Scientist: An arginine stands out from one helix of this site, close to a run of hydrophobic side chains. The target is interleukin-4 from Cyprinoidei, and the design is a 68-residue minibinder.

The target sequence is: MGINMQPSMRTFLLLALTLVAVNGSKPKVEKILLMETIENVDKILQDRSERSEKILNQFVTDTFPSGSCSKETLCRAAMVLKSTHLNQTVLHRNLYAYAIYTGHQNCSVPASVKHPMKEFLTKIKKCCQLRNNVHVK

The starting binder is: SLTIAEQATILLQKLASVVQSTSDKKKIIKVTEEVLAEMEKISKENGYTDDNLTITMAKLKVFKSELQ

The predicted pose of the binder on its target:
């Protein structure tokens, strides 16, 4: 689809915005998505509403066996969240966008032990922190 | 009715027009923030399901941080 206002200027500005995001900025975009995911987890864990307590007591598949943490395990976590009351939330949005941006999607979730949602969210946060620290170094 | 992509494109065109028309960083930052707020609204209205919009928002946040 062509956008037809001053084609050379429009093309240059679209390229400039793309180049900011692509031209060495991929780690910065990943950092934004991971940091916002951490913030989203923190907000849910700090919420004392009756609805939040119901969410936190759900049992969900643990996608971090043996403390594993990778882009793949985070993608699997997003797929687990999709099947819970946290579907269609900013947490799921940011986490799955991170997975897509890092080249993972529709990750299959192996059978595993189930843990309370509270523990699962804590593992998501820890993994996001580890991923951020690897890139920050 | 406009698709999410069409709405995002209109918002990006608004920002591009401002960037072309001024070198005032404070004004560009303000418009970027307004565009991001509109994109957040679109995202919420569509159930937070559009991955491309979310990535675009993250790219705009990087763009904004580079101006500061």

How do they meet?

Colleague: The binder's third helix lies across the target's helices, while its second helix and the following loop approach that arginine, Arg93. All structures and outcomes here are computed predictions of binding, not measurements.

Scientist: What happens with D51N, I55M and F63W together?

Colleague: On the binder's third helix, Asp51 rests against target Tyr96 and Ile100, Ile55 against Tyr101, and Phe63 against Val20. Predicted affinity falls sharply. The candidate has no reliable placement, so its contacts cannot show which mutation is responsible.

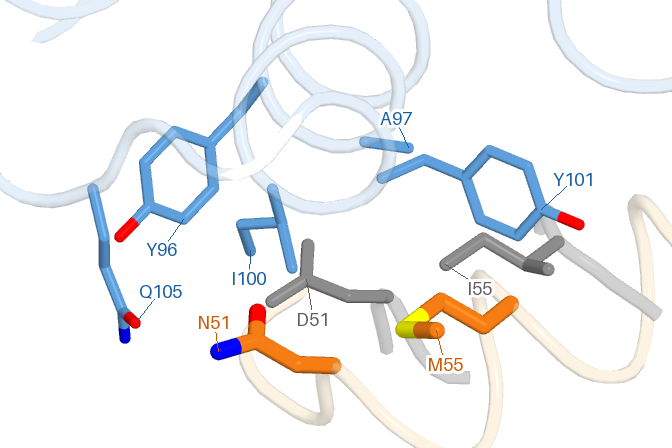
I55M and D51N near target Tyr96, Ile100 and Tyr101, with old side chains gray, new ones orange and target residues blue. Each close-up shows one of several predicted models, with close polar atoms joined by dashes; the text follows the consensus of the predictions, so the two can differ.

Scientist: And E40N, G47Q and M57W?

Colleague: Binder Glu40, in the second helix, forms a salt bridge with target Arg93. The loop's Gly47 grazes target Gln88, and Met57 in the third helix has no lasting contact. The set is expected to hurt. Asn40 hydrogen-bonds to Arg93, Trp57 meets target Arg93 and Asn94, and the binder shifts. Losing the charge pair may contribute, though no mutation is isolated.

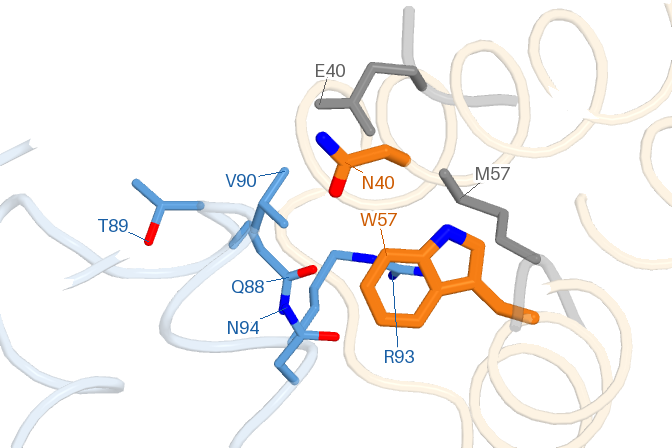
E40N and M57W beside target Arg93 and Asn94.

Scientist: What about S43D alone?

Colleague: Ser43, in the binder's second helix, hydrogen-bonds to target Arg93. Predicted affinity rises, and this becomes the running best. Asp43 makes a salt bridge there, and its negative charge probably suits the arginine better than a neutral hydroxyl does.

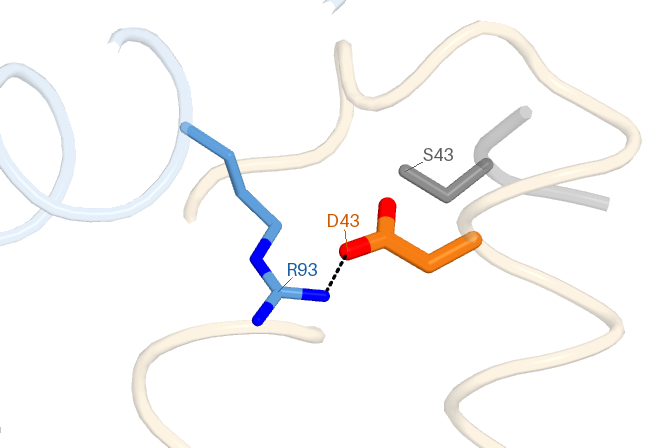
S43D beside target Arg93.

Scientist: Suppose G47S is added to that.

Colleague: The binder's loop glycine only brushes target Gln88. The prediction is about the same, so glycine stays. Ser47 settles against Gln88 as the binder shifts, but that small polar contact seems to add little.

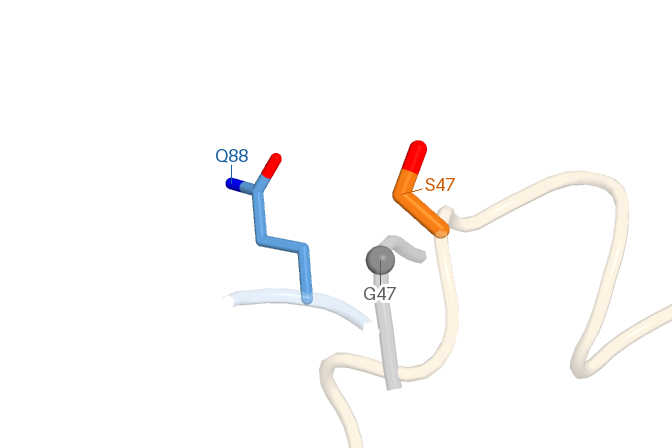
G47S next to target Gln88.

Scientist: How do Q13M and M57N fare?

Colleague: Gln13, in the binder's first helix, has no persistent partner, and Met57 now lightly touches target Arg93. The pair is predicted to destabilize the complex greatly. No dependable bound arrangement emerges. Asparagine might weaken the third helix, but the contacts offer no explanation.

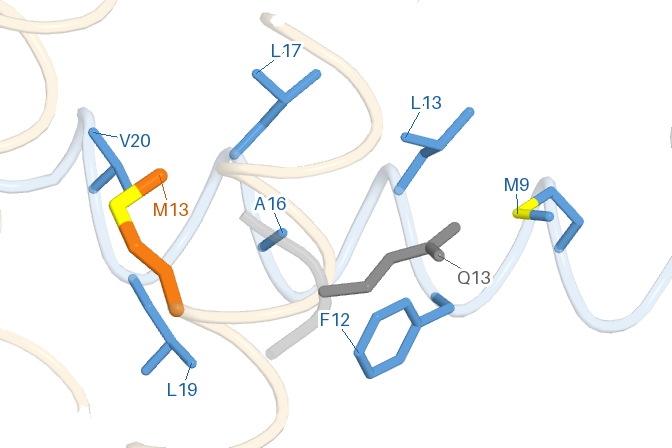
Q13M, overlaid on the earlier design's pose, near target Phe12, Leu13 and Ala16.

Scientist: What does T54F do?

Colleague: Thr54, in the binder's third helix, sits against target Arg93 and Ala97. This mutation is expected to hurt badly. Phe54 keeps both neighbors and adds target Asn94, so the likely trouble is an aromatic ring crowding a tight space.

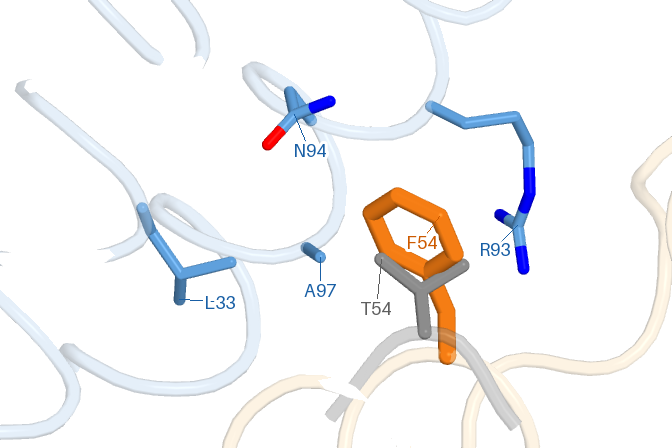
T54F among target Leu33, Arg93, Asn94 and Ala97.

Scientist: And D43N?

Colleague: Binder Asp43 holds the salt bridge to target Arg93. With asparagine, predicted affinity falls. Asn43 still touches the arginine but cannot pair with its charge. Since the two side chains are nearly the same size, charge is the likely difference.

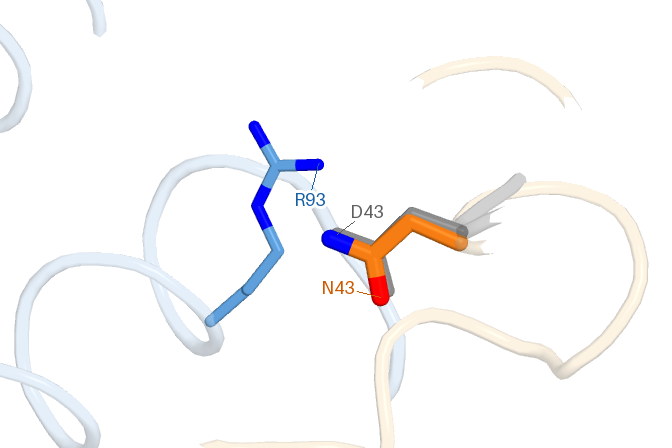
D43N next to target Arg93.

Scientist: What if T54W comes with A58W?

Colleague: Binder Thr54 contacts target Arg93 and Ala97, and Ala58, a turn along, contacts target Leu33. The pair is predicted to destabilize the complex. Both tryptophans hydrogen-bond to target Asn94, and Trp58 spreads across Ile32, Leu33 and Glu36. However, the binder moves, and its Tyr48 leaves target Gln88, Thr89 and Val90. The rings may find room at the loop's expense.

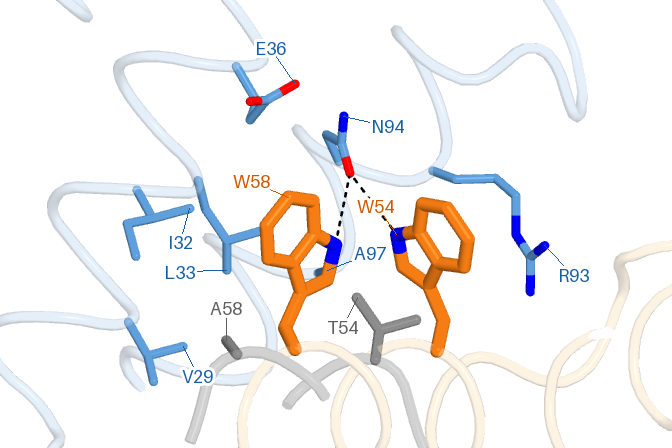
T54W and A58W near target Ile32, Leu33, Glu36, Arg93 and Asn94.

Scientist: How about Y48H with D51P?

Colleague: Tyr48, in the binder's loop, lies against target Gln88, Thr89, Val90 and Arg93, while Asp51 meets target Tyr96 and Ile100. Together the mutations are expected to help, and both join the running best. His48 keeps only Val90, whereas Pro51 touches Tyr96, Ala97 and Ile100. The binder shifts, gaining hydrogen bonds from its Thr54 to Arg93 and its Glu66 to target Ser25. Proline plausibly suits both the start of a helix and this nonpolar patch, but neither mutation can take sole credit.

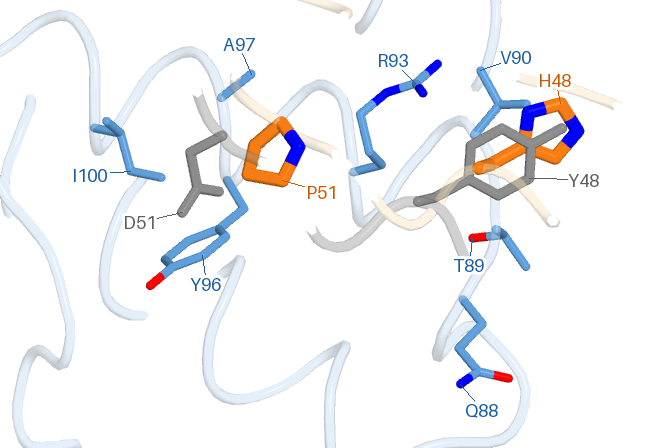
Y48H and D51P with target Val90, Arg93, Tyr96, Ala97 and Ile100.

Scientist: What comes of A58L?

Colleague: Binder Ala58 now nestles against target Ile32 and Leu33. Predicted affinity falls. Leu58 also reaches target Val29, but the salt bridge from binder Lys61 to target Glu36 disappears, as does binder Thr54's contact with Ala97. The larger side chain probably disturbs how the helix sits.

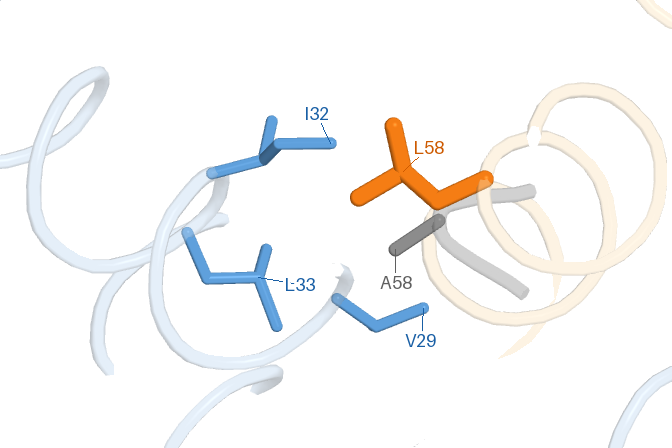
A58L beside target Val29, Ile32 and Leu33.

Scientist: And L15Q with V62D?

Colleague: Leu15, in the binder's first helix, touches target Thr18, and Val62 in the third lies against target Lys28 and Val29. A large drop in affinity is predicted. Gln15 has no lasting contact. Asp62 keeps Lys28 and hydrogen-bonds to the backbone of target Ser25, but loses Val29 as the binder shifts. Giving up hydrophobic contact at either position could explain the drop.

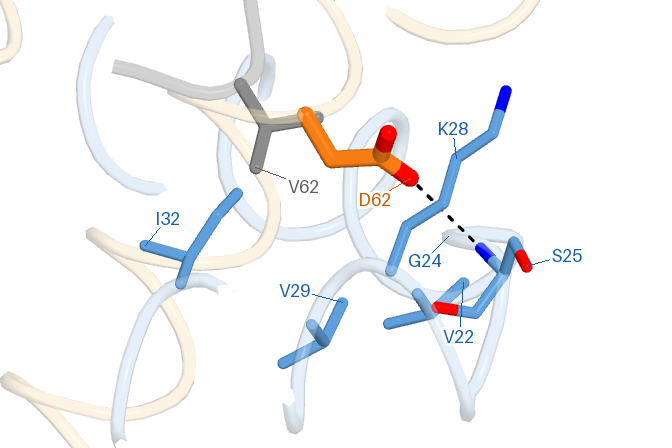
V62D near target Ser25, Lys28 and Val29.

Scientist: What of T9L, G47H and I55G?

Colleague: Thr9, in the binder's first helix, skims target Leu15, and Gly47 skims target Gln88. Binder Ile55 sits among target Ala97, Ile100 and Tyr101. The combination is predicted to destabilize the complex severely, with no trustworthy placement. Glycine removes a hydrophobic side chain and may loosen the helix, though the other mutations could share the blame.

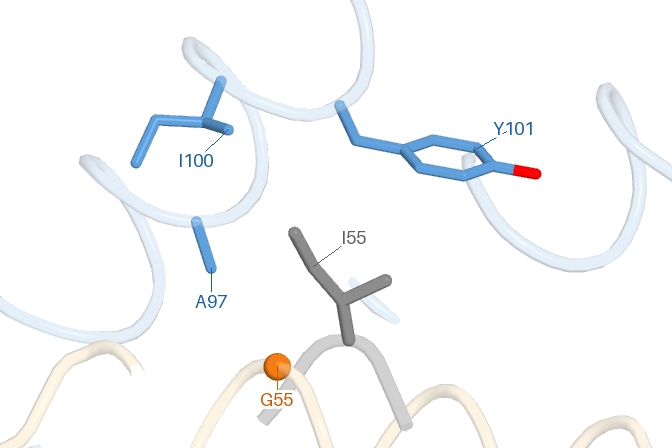
I55G, overlaid on the earlier design's pose, near target Ala97, Ile100 and Tyr101.

Scientist: How does T49V compare?

Colleague: Thr49, in the binder's loop, has only glancing contact with target Gln88 and Arg93. Predicted affinity holds about level, and threonine stays. Val49 just brushes Gln88, so this position seems peripheral.

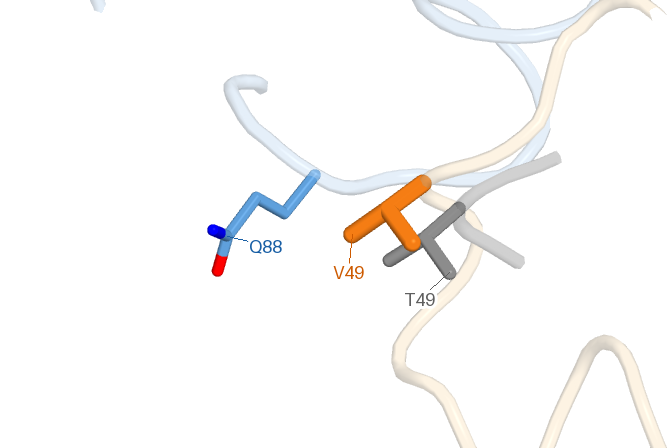
T49V beside target Gln88.

Scientist: And Q13K, Q20A and D50S?

Colleague: All three binder residues make faint contacts: Gln13 with target Thr11 and Leu15, Gln20 in the same helix with target Leu14, and the loop's Asp50 with Arg93. Little change is expected, and none is kept. Lys13 rests on target Phe12, Ala20 has no regular partner, and Ser50 still grazes Arg93. These contacts may matter little, or their effects may cancel.

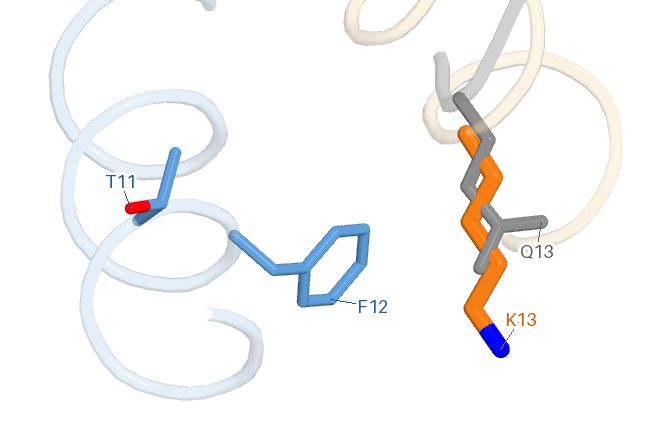
Q13K near target Thr11 and Phe12.

Scientist: What does H48D do?

Colleague: Binder His48 leans on target Val90. The mutation is expected to hurt. Asp48 touches target Thr89, Val90 and Arg93, and even forms a salt bridge with the arginine, but the binder shifts and its Glu66 loses the hydrogen bond to target Ser25. Partly burying a carboxylate may cost more than the bridge returns.

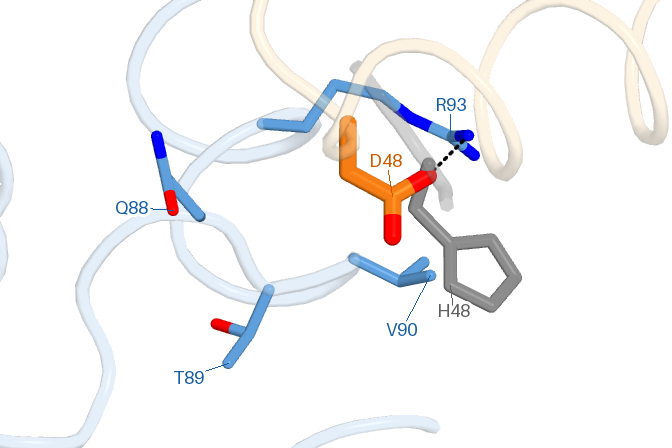
H48D among target Gln88, Thr89, Val90 and Arg93.

Scientist: What about Q13K, V31A and T54G?

Colleague: Binder Gln13 faintly touches target Thr11 and Leu15, and Val31 in the second helix has no stable contact. Thr54 hydrogen-bonds to target Arg93 and lies against it and Ala97. This candidate is predicted to stabilize the complex and becomes the running best, with all three mutations. Lys13 and Ala31 make no lasting contact, and Gly54 only skims target Leu33, Arg93 and Ala97. Meanwhile, binder Asp43 settles against Arg93, and His48 gains target Gln88 and Thr89. Removing the side chain at 54 may let these residues fit more closely, though T54G is never tested alone.

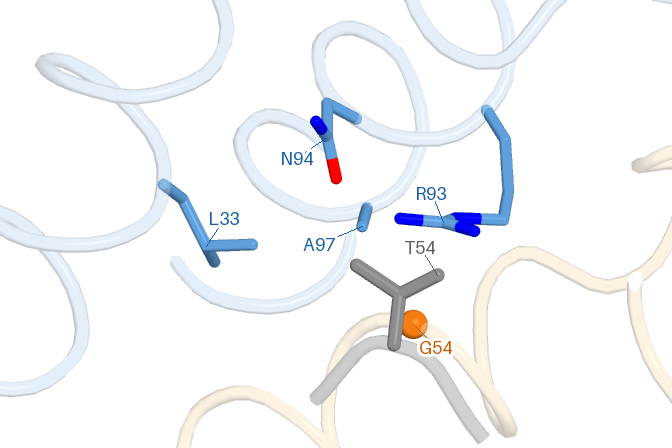
T54G near target Leu33, Arg93, Asn94 and Ala97.

Scientist: And D43S with H48Y, restoring the starting residues?

Colleague: Binder Asp43 has its salt bridge to target Arg93, and His48 touches target Gln88, Thr89 and Val90. Predicted affinity is essentially unchanged, so the running best stands. Ser43 hydrogen-bonds to Arg93, and Tyr48 keeps the histidine's neighbors while adding the arginine. Binder Glu40 regains its salt bridge to Arg93, perhaps standing in for Asp43.

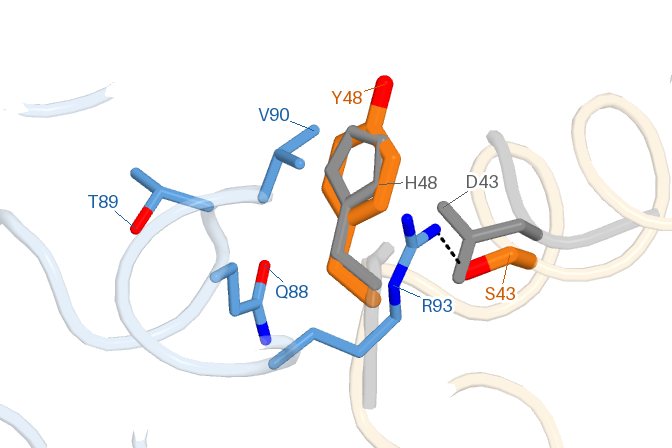
H48Y and D43S with target Gln88, Thr89, Val90 and Arg93.

Scientist: Which design is best overall?

Colleague: The one carrying Q13K, V31A, S43D, Y48H, D51P and T54G. Its predicted binding is far better than the start's, and its interface is modelled with confidence.

Its sequence is: SLTIAEQATILLKKLASVVQSTSDKKKIIKATEEVLAEMEKIDKENGHTDPNLGITMAKLKVFKSELQ

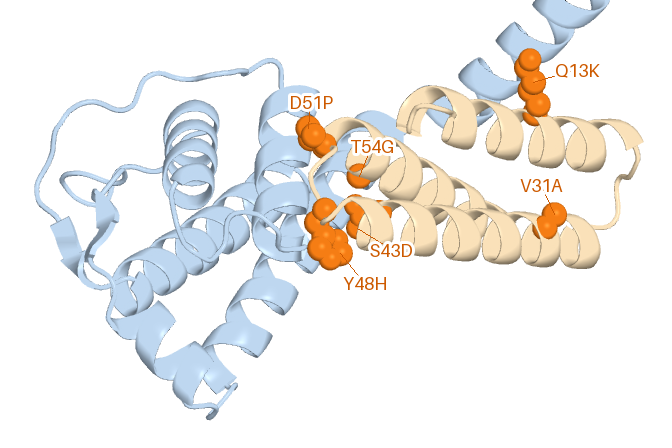
The whole final complex, with the target pale blue, the binder pale orange and side chains that differ from the start as orange spheres.

Scientist: So what does this target want from a binder?

Colleague: The predictions favor an acidic partner for target Arg93 on the binder's second helix: Asp43, or possibly Glu40 in its place. At loop position 48, they prefer histidine to aspartate, and tyrosine also appears workable.

Along the third helix, they favor nonpolar contact. Binder Pro51 and Ile55 cover the target patch of Tyr96, Ala97, Ile100 and Tyr101. Ala58 meets target Ile32 and Leu33, Val62 meets target Lys28 and Val29, and Phe63 meets target Leu19. Binder Lys61 and Glu66 add salt bridges to target Glu36 and Lys28, and the first helix touches target Phe12, Ala16 and Leu19, though these contributions are not tested separately.

The predictions also favor small residues at binder positions 54 and 58. They argue against bulk there and, less certainly because those mutations come in groups, against stripping the hydrophobic side chains from 55 and 62. On this surface, a candidate can gain contacts at the mutated position and still lose predicted affinity, so what the rest of the interface gives up matters too.